# Interface mutations in a minibinder against ribosomal protein bL12

Target, bacterial large ribosomal subunit protein bL12: MADLTKLVDELSALTVLEAAELSKLLEEKWGVSAAAPVAVAAAPAAGAAAAPAEEQTEFTVVLAKAGDKKINVIKEIRGITGLGLKEAKDLVEGAPKTVKEGVNKDEAEKIKKLLEDNGASVEVK

Starting design, an 85-residue minibinder: SYALMEFRLKQEINSIAEDELIYVANKYGLSGKEIDELMNKFIRIIEKYEKIIEEHGIARNPFLREVVIRELEEDLREKTKKFLQ

Backbone model:
């Protein structure tokens, strides 16, 4: 009668122990496991009070100012947006203008760095 | 598809003009105003070839890409020469 229930409990306990043991081994072997478990734990722990709905996953990159290397900024805008030369020039001259919407944080920071390396002022919202 | 090939050729001619503009601007130390003026002239040349690509269709003329690029490069060089005096 209780064999299936007992087996399920034992498998669940073993699985929990194996997960804990694996976490300990990784922490011991690699020395900086706190960063790795943060990725796994972020979904449940951070979500309880304030964090999950407030974590922004889509960003908007806005060109605030073109700077003094306008042609280089226009070149990068063409690469980022796929716009023609005229359209990219119009975007850069019309700053502040949205460059791209709906990008993740990594891509937004990459775009920002690329444009700032060419003298532009960029906002990520 | 032929629409994708046309799109890519238009992208290519824009990149050629942009690269030439950057090259000229750096080589001759052009001011921001001079860059804008030359860029506008290059844009007009690009628009000419975008219309040619649309009207003639790359699918029916495999030489169109090579002719367009060659003529574009010549036009950009000529416009640059006139601009620089």
């Amino acid at each position: 009668m209780a064999d299936l229930t007992k087996l399920v409990d034992e498998l669940s306990a073993l699985t929990v122990l194996e997960a804990a043991e694996l976490s300990k081994l990784l922490e011991e072997k690699w020395g900086v496991s706190a960063a790795a478990p943060v990725a796994v734990a972020a979904a449940p722990a951070a979500g309880a009070a304030a964090a999950p709905a407030e974590e922004q996953t889509e960003f908007t990159v806005v060109l605030a100012k073109a700077g003094d290397k306008k042609i280089n900024v226009i070149k990068e805008i063409r690469g980022i947006t796929g716009l023609g030369l005229k359209e990219a020039k119009d975007l850069v001259e019309g700053a502040p203008k949205t460059v791209k919407e709906g990008v993740n944080k990594d891509e937004a920071e990459k775009i920002k760095k690329l444009l700032e390396d060419n003298g532009a002022s960029v906002e990520v919202k | 598809s032929y629409a994708l090939m046309e799109f890519r050729l238009k992208q290519e001619i824009n990149s050629i003009a942009e690269d030439e503009l950057i090259y000229v601007a750096n080589k001759y130390g052009l001011s921001g105003k001079e860059i804008d003026e030359l860029m506008n002239k290059f844009i007009r040349i690009i628009e000419k070839y975008e219309k040619i690509i649309e009207e003639h269709g790359i699918a029916r003329n495999p030489f169109l890409r090579e002719v367009v690029i060659r003529e574009l490069e010549e036009d950009l060089r000529e416009k640059t020469k006139k601009f620089l005096q």

The site comprised two regions of the target. One was a largely nonpolar stretch from L11 to S23, together with loop residues between A34 and V38. The other ran from K70 to E93, where aliphatic and charged helical residues flanked a short loop at G82 to G84.

All structures and effects on binding described here were computational predictions rather than measurements. The starting design, which served as the initial running best, could not be placed reliably on the target.

## Acidic positions on the three binder helices

The first variant combined D to Y at position 36 with E to D at position 47, both in helix 2, and ranked worse. Neither it nor the start had a dependable binding mode, so contacts could not explain the difference.

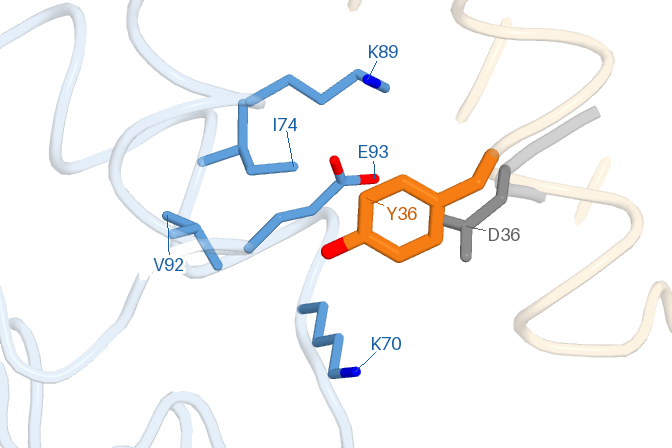
D to Y at position 36 near target K70, K89 and E93, with the old side chain gray, the new one orange and target residues blue. Dashes in these pictures mark polar contacts in a single prediction; the text follows the consensus of the predictions, so the two can differ.

E to K at position 18, in helix 1, was predicted to be deleterious. The charge reversal left the binder's placement unresolved, and the starting design was retained.

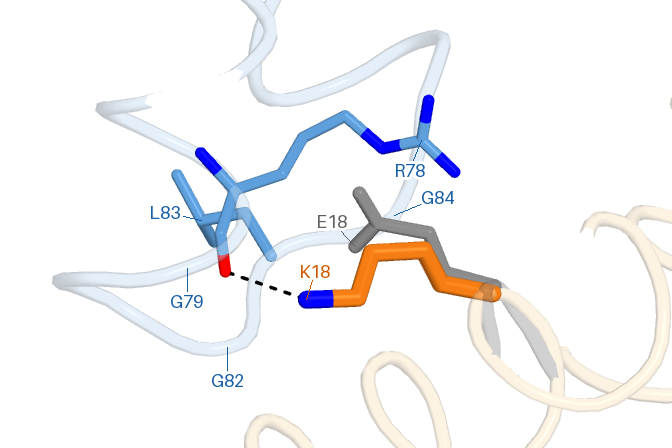
E to K at position 18 near target R78 and G82 to G84, with the old binder laid onto the new pose.

D to Y at position 36, paired with E to D at position 71 in helix 3, was predicted to be beneficial, and this variant became the running best. A defined complex emerged, in which binder Y36 lay against target K70, K89 and E93, and binder D71 hydrogen-bonded to the backbone of target V16. An aromatic ring plausibly suited the aliphatic stems of those charged side chains. Neither mutation was tested alone, however, and Y36 had not sufficed with its earlier partner.

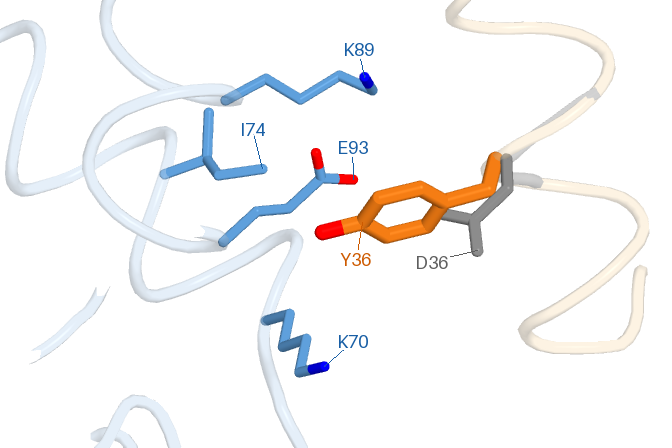
D to Y at position 36 among target K70, I74, K89 and E93, with the old binder laid onto the new pose.

## Binder helix 2 and the following loop

R to H at position 60, in the loop, was predicted to be neutral and was not kept. The arginine had only grazed target A35 and A36, and the histidine made no persistent contact, so little appeared to be at stake.

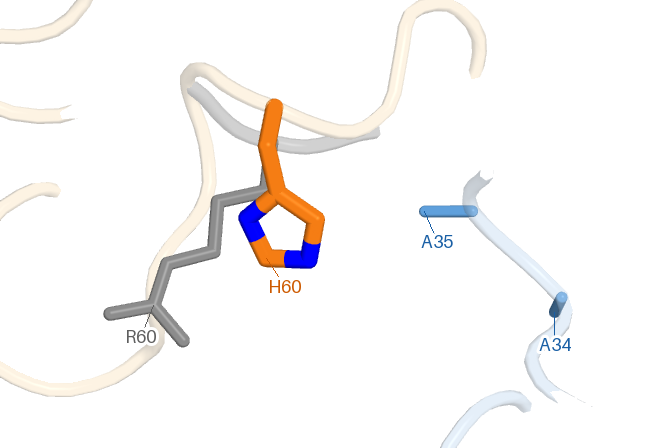
R to H at position 60 beside target A34 and A35.

H to Y at position 56, in helix 2, ranked about level with the running best, which remained in place. Both rings rested on target L17 and A20, and an added contact between binder F63 and target L11 brought no evident advantage.

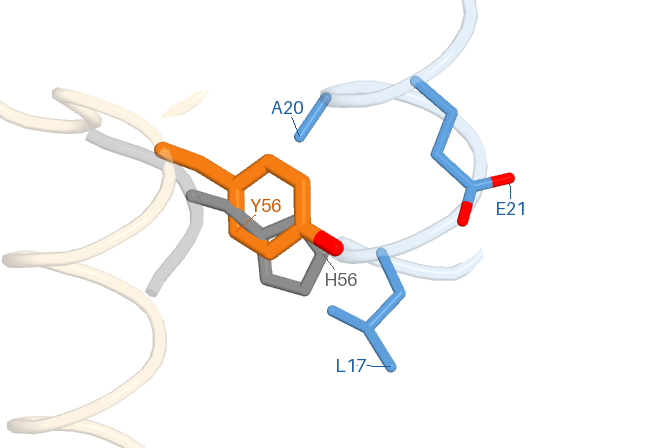
H to Y at position 56 with target L17, A20 and E21.

For M to I at position 39 with I to V at position 43, the predicted effect was negative. Binder M39 had contacted target I74, L85 and K89, and binder I43 had met target L85 and K86, but the variant could not be docked reliably. The shorter side chains may have failed to reach this patch from helix 2.

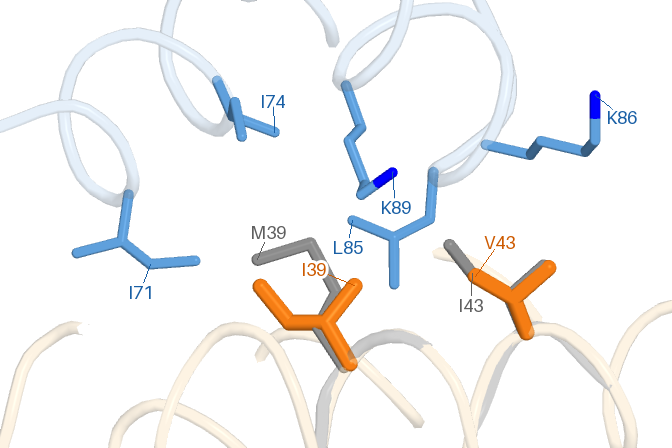
M to I at position 39 and I to V at position 43, laid onto the earlier pose near target I74, L85, K86 and K89.

I to Y at position 43 with I to F at loop position 58 ranked far worse, and the binding mode again became uncertain. Tyrosine may have been too bulky against target L85 and K86. The phenylalanine, replacing a residue that only brushed target V16 and A20, could also have contributed. Neither of these double mutants was carried forward.

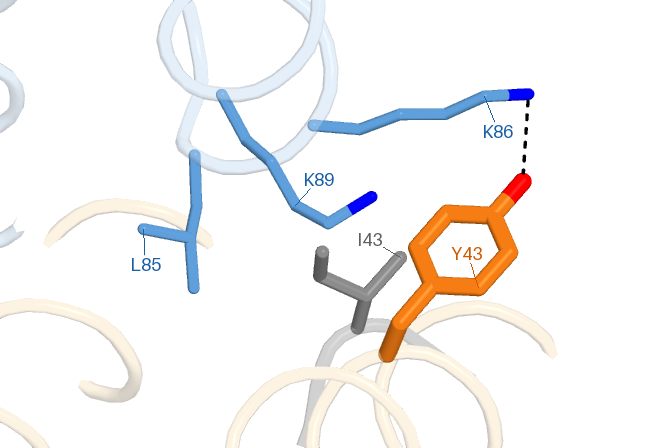
I to Y at position 43 with target L85, K86 and K89.

## The surface around target I71 and L85

E to I at position 18 was predicted to be helpful and entered the running best. The glutamate had lain against target K75 and L85 and formed a salt bridge with target R78. Isoleucine gave up the bridge, kept the other contacts and reached target I71, while binder I46 lost touch with target L85. Covering this nonpolar patch was apparently worth more than the charge pair, consistent with the poor result for lysine here.

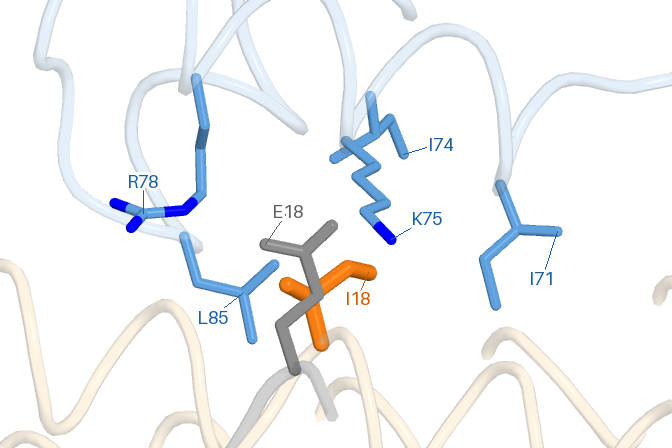
E to I at position 18 among target I71, K75, R78 and L85.

I to R at position 18 with I to V at position 35, in helix 2, was predicted to be strongly deleterious. Both isoleucines had touched target I71, and without them no reliable complex was obtained. Arginine probably brought an unfavorable charge near target K75 and R78, although its effect was not separated from that of the valine.

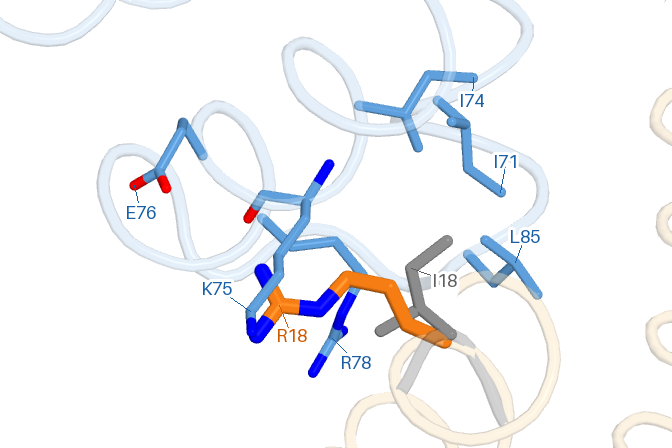
I to R at position 18, laid onto the earlier pose near target I71, K75, R78 and L85.

I to L at position 22, in helix 1, with I to S at position 35 was predicted to be harmless but was not adopted. Leucine preserved the contacts with target I71 and K75, whereas serine scarcely reached target I71. Binder Y36 gained contact with that residue and a hydrogen bond to target E93, which may have compensated.

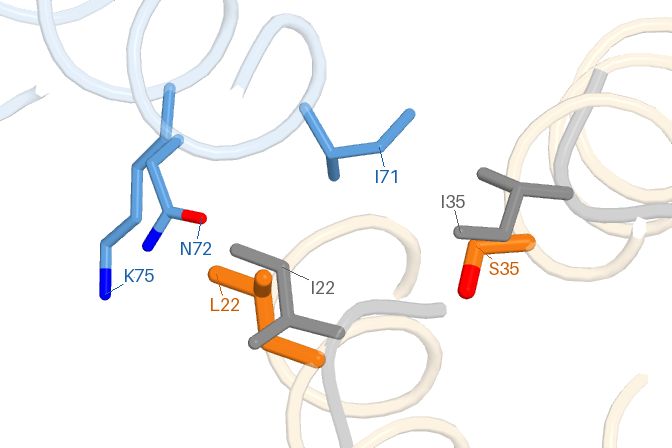
I to L at position 22 and I to S at position 35 with target I71, N72 and K75.

I to L at position 43 ranked worse. Leucine still met target L85 and K86 and added target K89, while the packing of binder N14 shifted from target G84 to L85. These contacts did not readily explain the decline, though the branching of isoleucine may have fitted better.

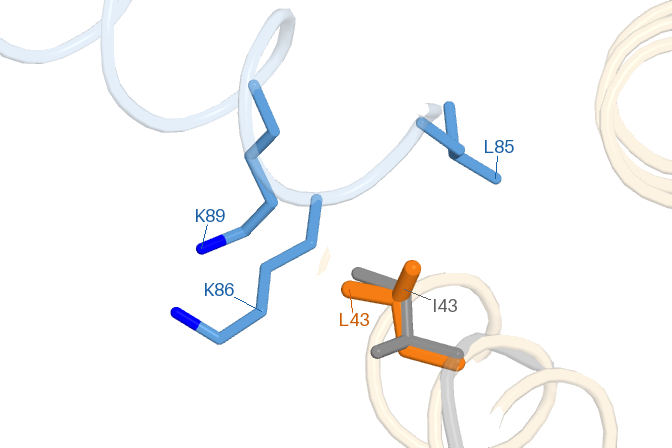
I to L at position 43 near target L85, K86 and K89, with the old binder laid onto the new pose.

## Contacts with target K70, V16 and P37

G to E at position 32, in helix 2, with V to A at position 67, in helix 3, had a positive predicted effect, and both were carried forward. Neither original residue had engaged the target consistently. Binder E32 now formed a salt bridge with target K70 and binder A67 settled against target V16, although binder M39 lost contact with target I71. Charge pairing, a steadier helix without glycine or a closer approach by alanine could each have contributed.

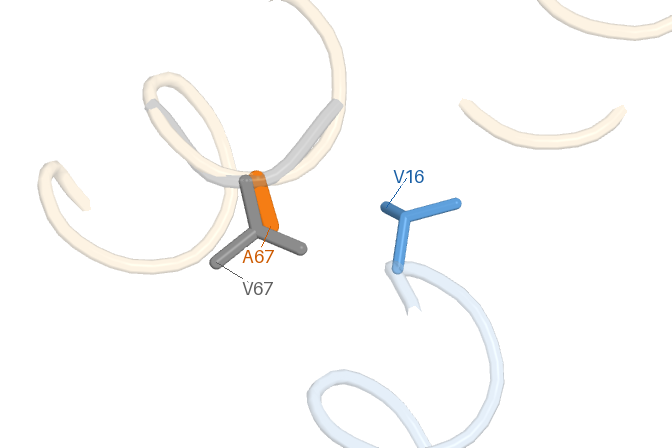
V to A at position 67 beside target V16, with the old binder laid onto the new pose.

Y to F at position 2, in helix 1, was predicted to be neutral and left the running best unchanged. The ring's contact with target P37 lapsed while binder I43 gained one with target K89, suggesting that the proline contact was dispensable.

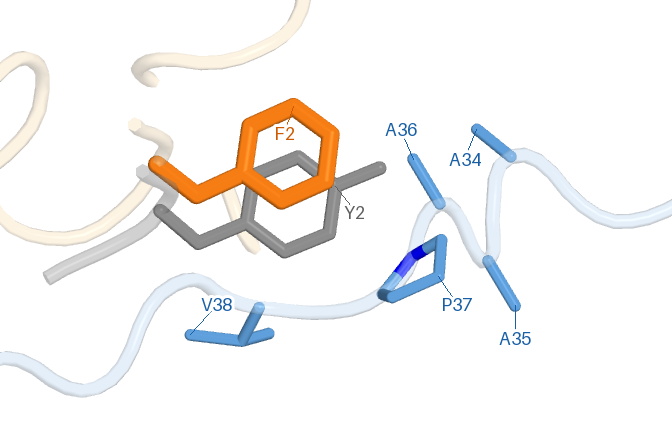
Y to F at position 2 with target residues A34 to V38.

D to Q at position 71 ranked about the same and was not retained. Glutamine stayed against target T15 but lost both the packing and the backbone hydrogen bond that aspartate had made with target V16. That bond therefore seemed inessential in this background.

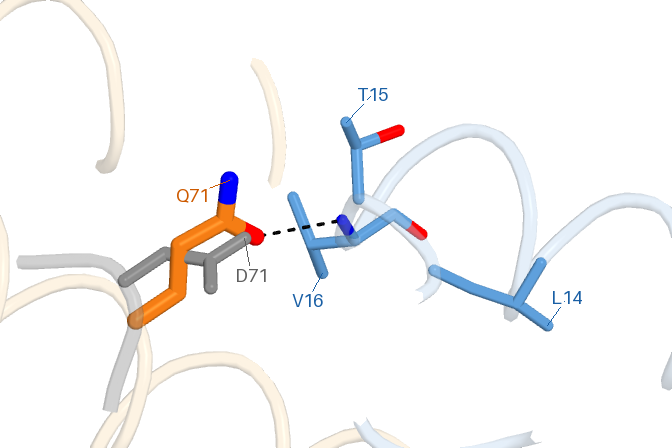
D to Q at position 71 with target L14, T15 and V16.

## Contacts around target G84 and L17

N to Q at position 14, in helix 1, was predicted to be harmful. Like asparagine, glutamine lay on target G84 and hydrogen-bonded to the backbone of target L85, and it also reached target R78. No lost contact accounted for the result, but the extra methylene may have strained the fit.

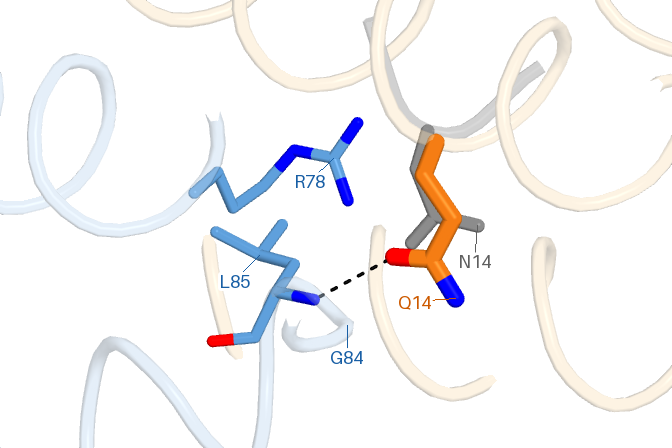
N to Q at position 14 with target R78, G84 and L85.

H to Y at position 56, repeated on the current running best, was again predicted to be neutral and was set aside. Tyrosine retained target L17 and A20, extended to target K24 and hydrogen-bonded to target E21, while binder I43 picked up target K89. The added polar contacts may merely have replaced interactions with water.

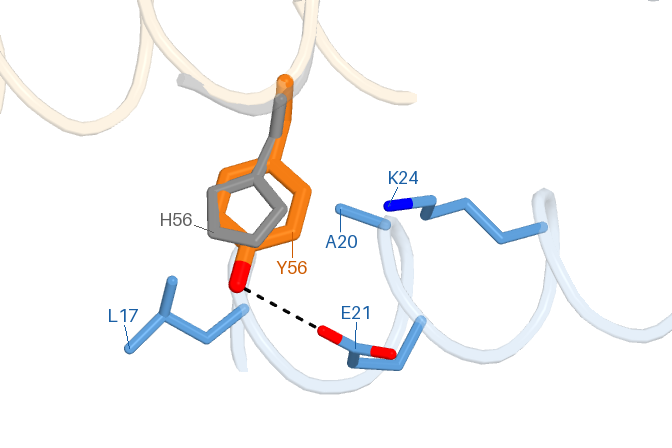
H to Y at position 56 among target L17, A20, E21 and K24.

For N to A at position 14, the predicted effect was strongly negative. Alanine lost the contact with target G84 and the bond to the target L85 backbone, only skimming target R78 and L85. Binder M39 also parted from target L85, suggesting that the asparagine helped to seat the neighboring nonpolar contacts.

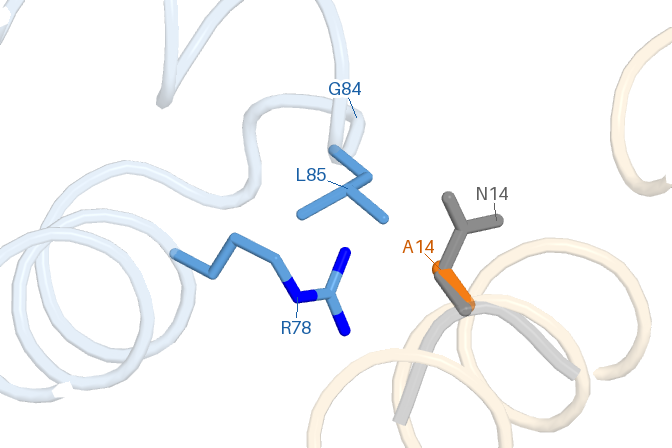
N to A at position 14 with target R78, G84 and L85.

N to D at position 14 ranked far worse. Aspartate kept the contact with target G84 and the backbone bond to target L85, but binder Q11 lost its hydrogen bond to target R78 and its packing against target G82. A charged group may have been costly to bury here. Taken together, the substitutions suggested that both the length and the neutral amide of asparagine mattered.

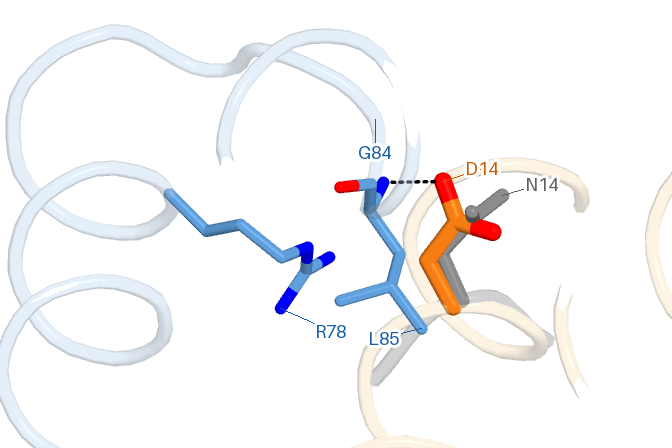
N to D at position 14 with target R78, G84 and L85.

## The complete interface

The best design overall carried E to I at position 18, G to E at position 32, D to Y at position 36, V to A at position 67 and E to D at position 71. It ranked far better than the start, and its interface was predicted with confidence.

Final sequence: SYALMEFRLKQEINSIAIDELIYVANKYGLSEKEIYELMNKFIRIIEKYEKIIEEHGIARNPFLREAVIRDLEEDLREKTKKFLQ

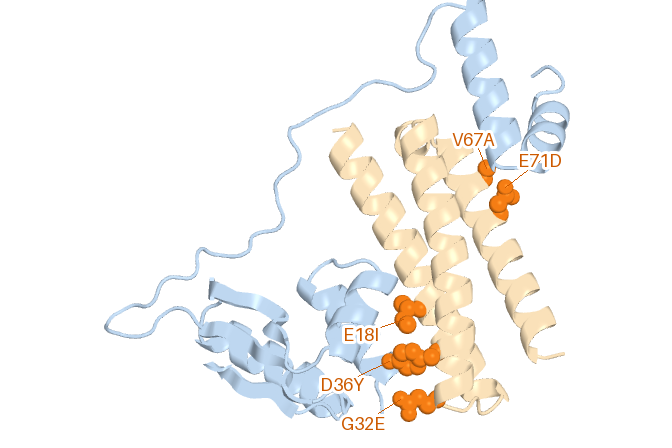
The final complex, with the target pale blue, the binder pale orange and side chains that differ from the start shown as orange spheres.

The predictions favored a nonpolar center over target I71, I74 and L85, supplied by binder I18, M39 and I43, with binder N14 presenting a short, neutral amide to the backbone of target L85. Polar and aromatic residues lined the rim: binder Q11 and S15 hydrogen-bonded to target R78, binder D19 and E32 paired with target K75 and K70, and binder Y36 lay across target K70, K89 and E93. In the other region, binder Y49, I52, A67 and V68 gathered around target V16. Support for binder E32, Y36 and A67 came only from paired mutations, and the other rim and V16 contacts just named were not varied.

The predictions disfavored charge at binder position 18, alanine, aspartate or glutamine at position 14, and every variant that replaced I43. The substitutions tried at binder positions 2, 56 and 60, and glutamine at position 71, were tolerated without gain. Fit around target L85 appeared to matter more than extra contacts at the edges.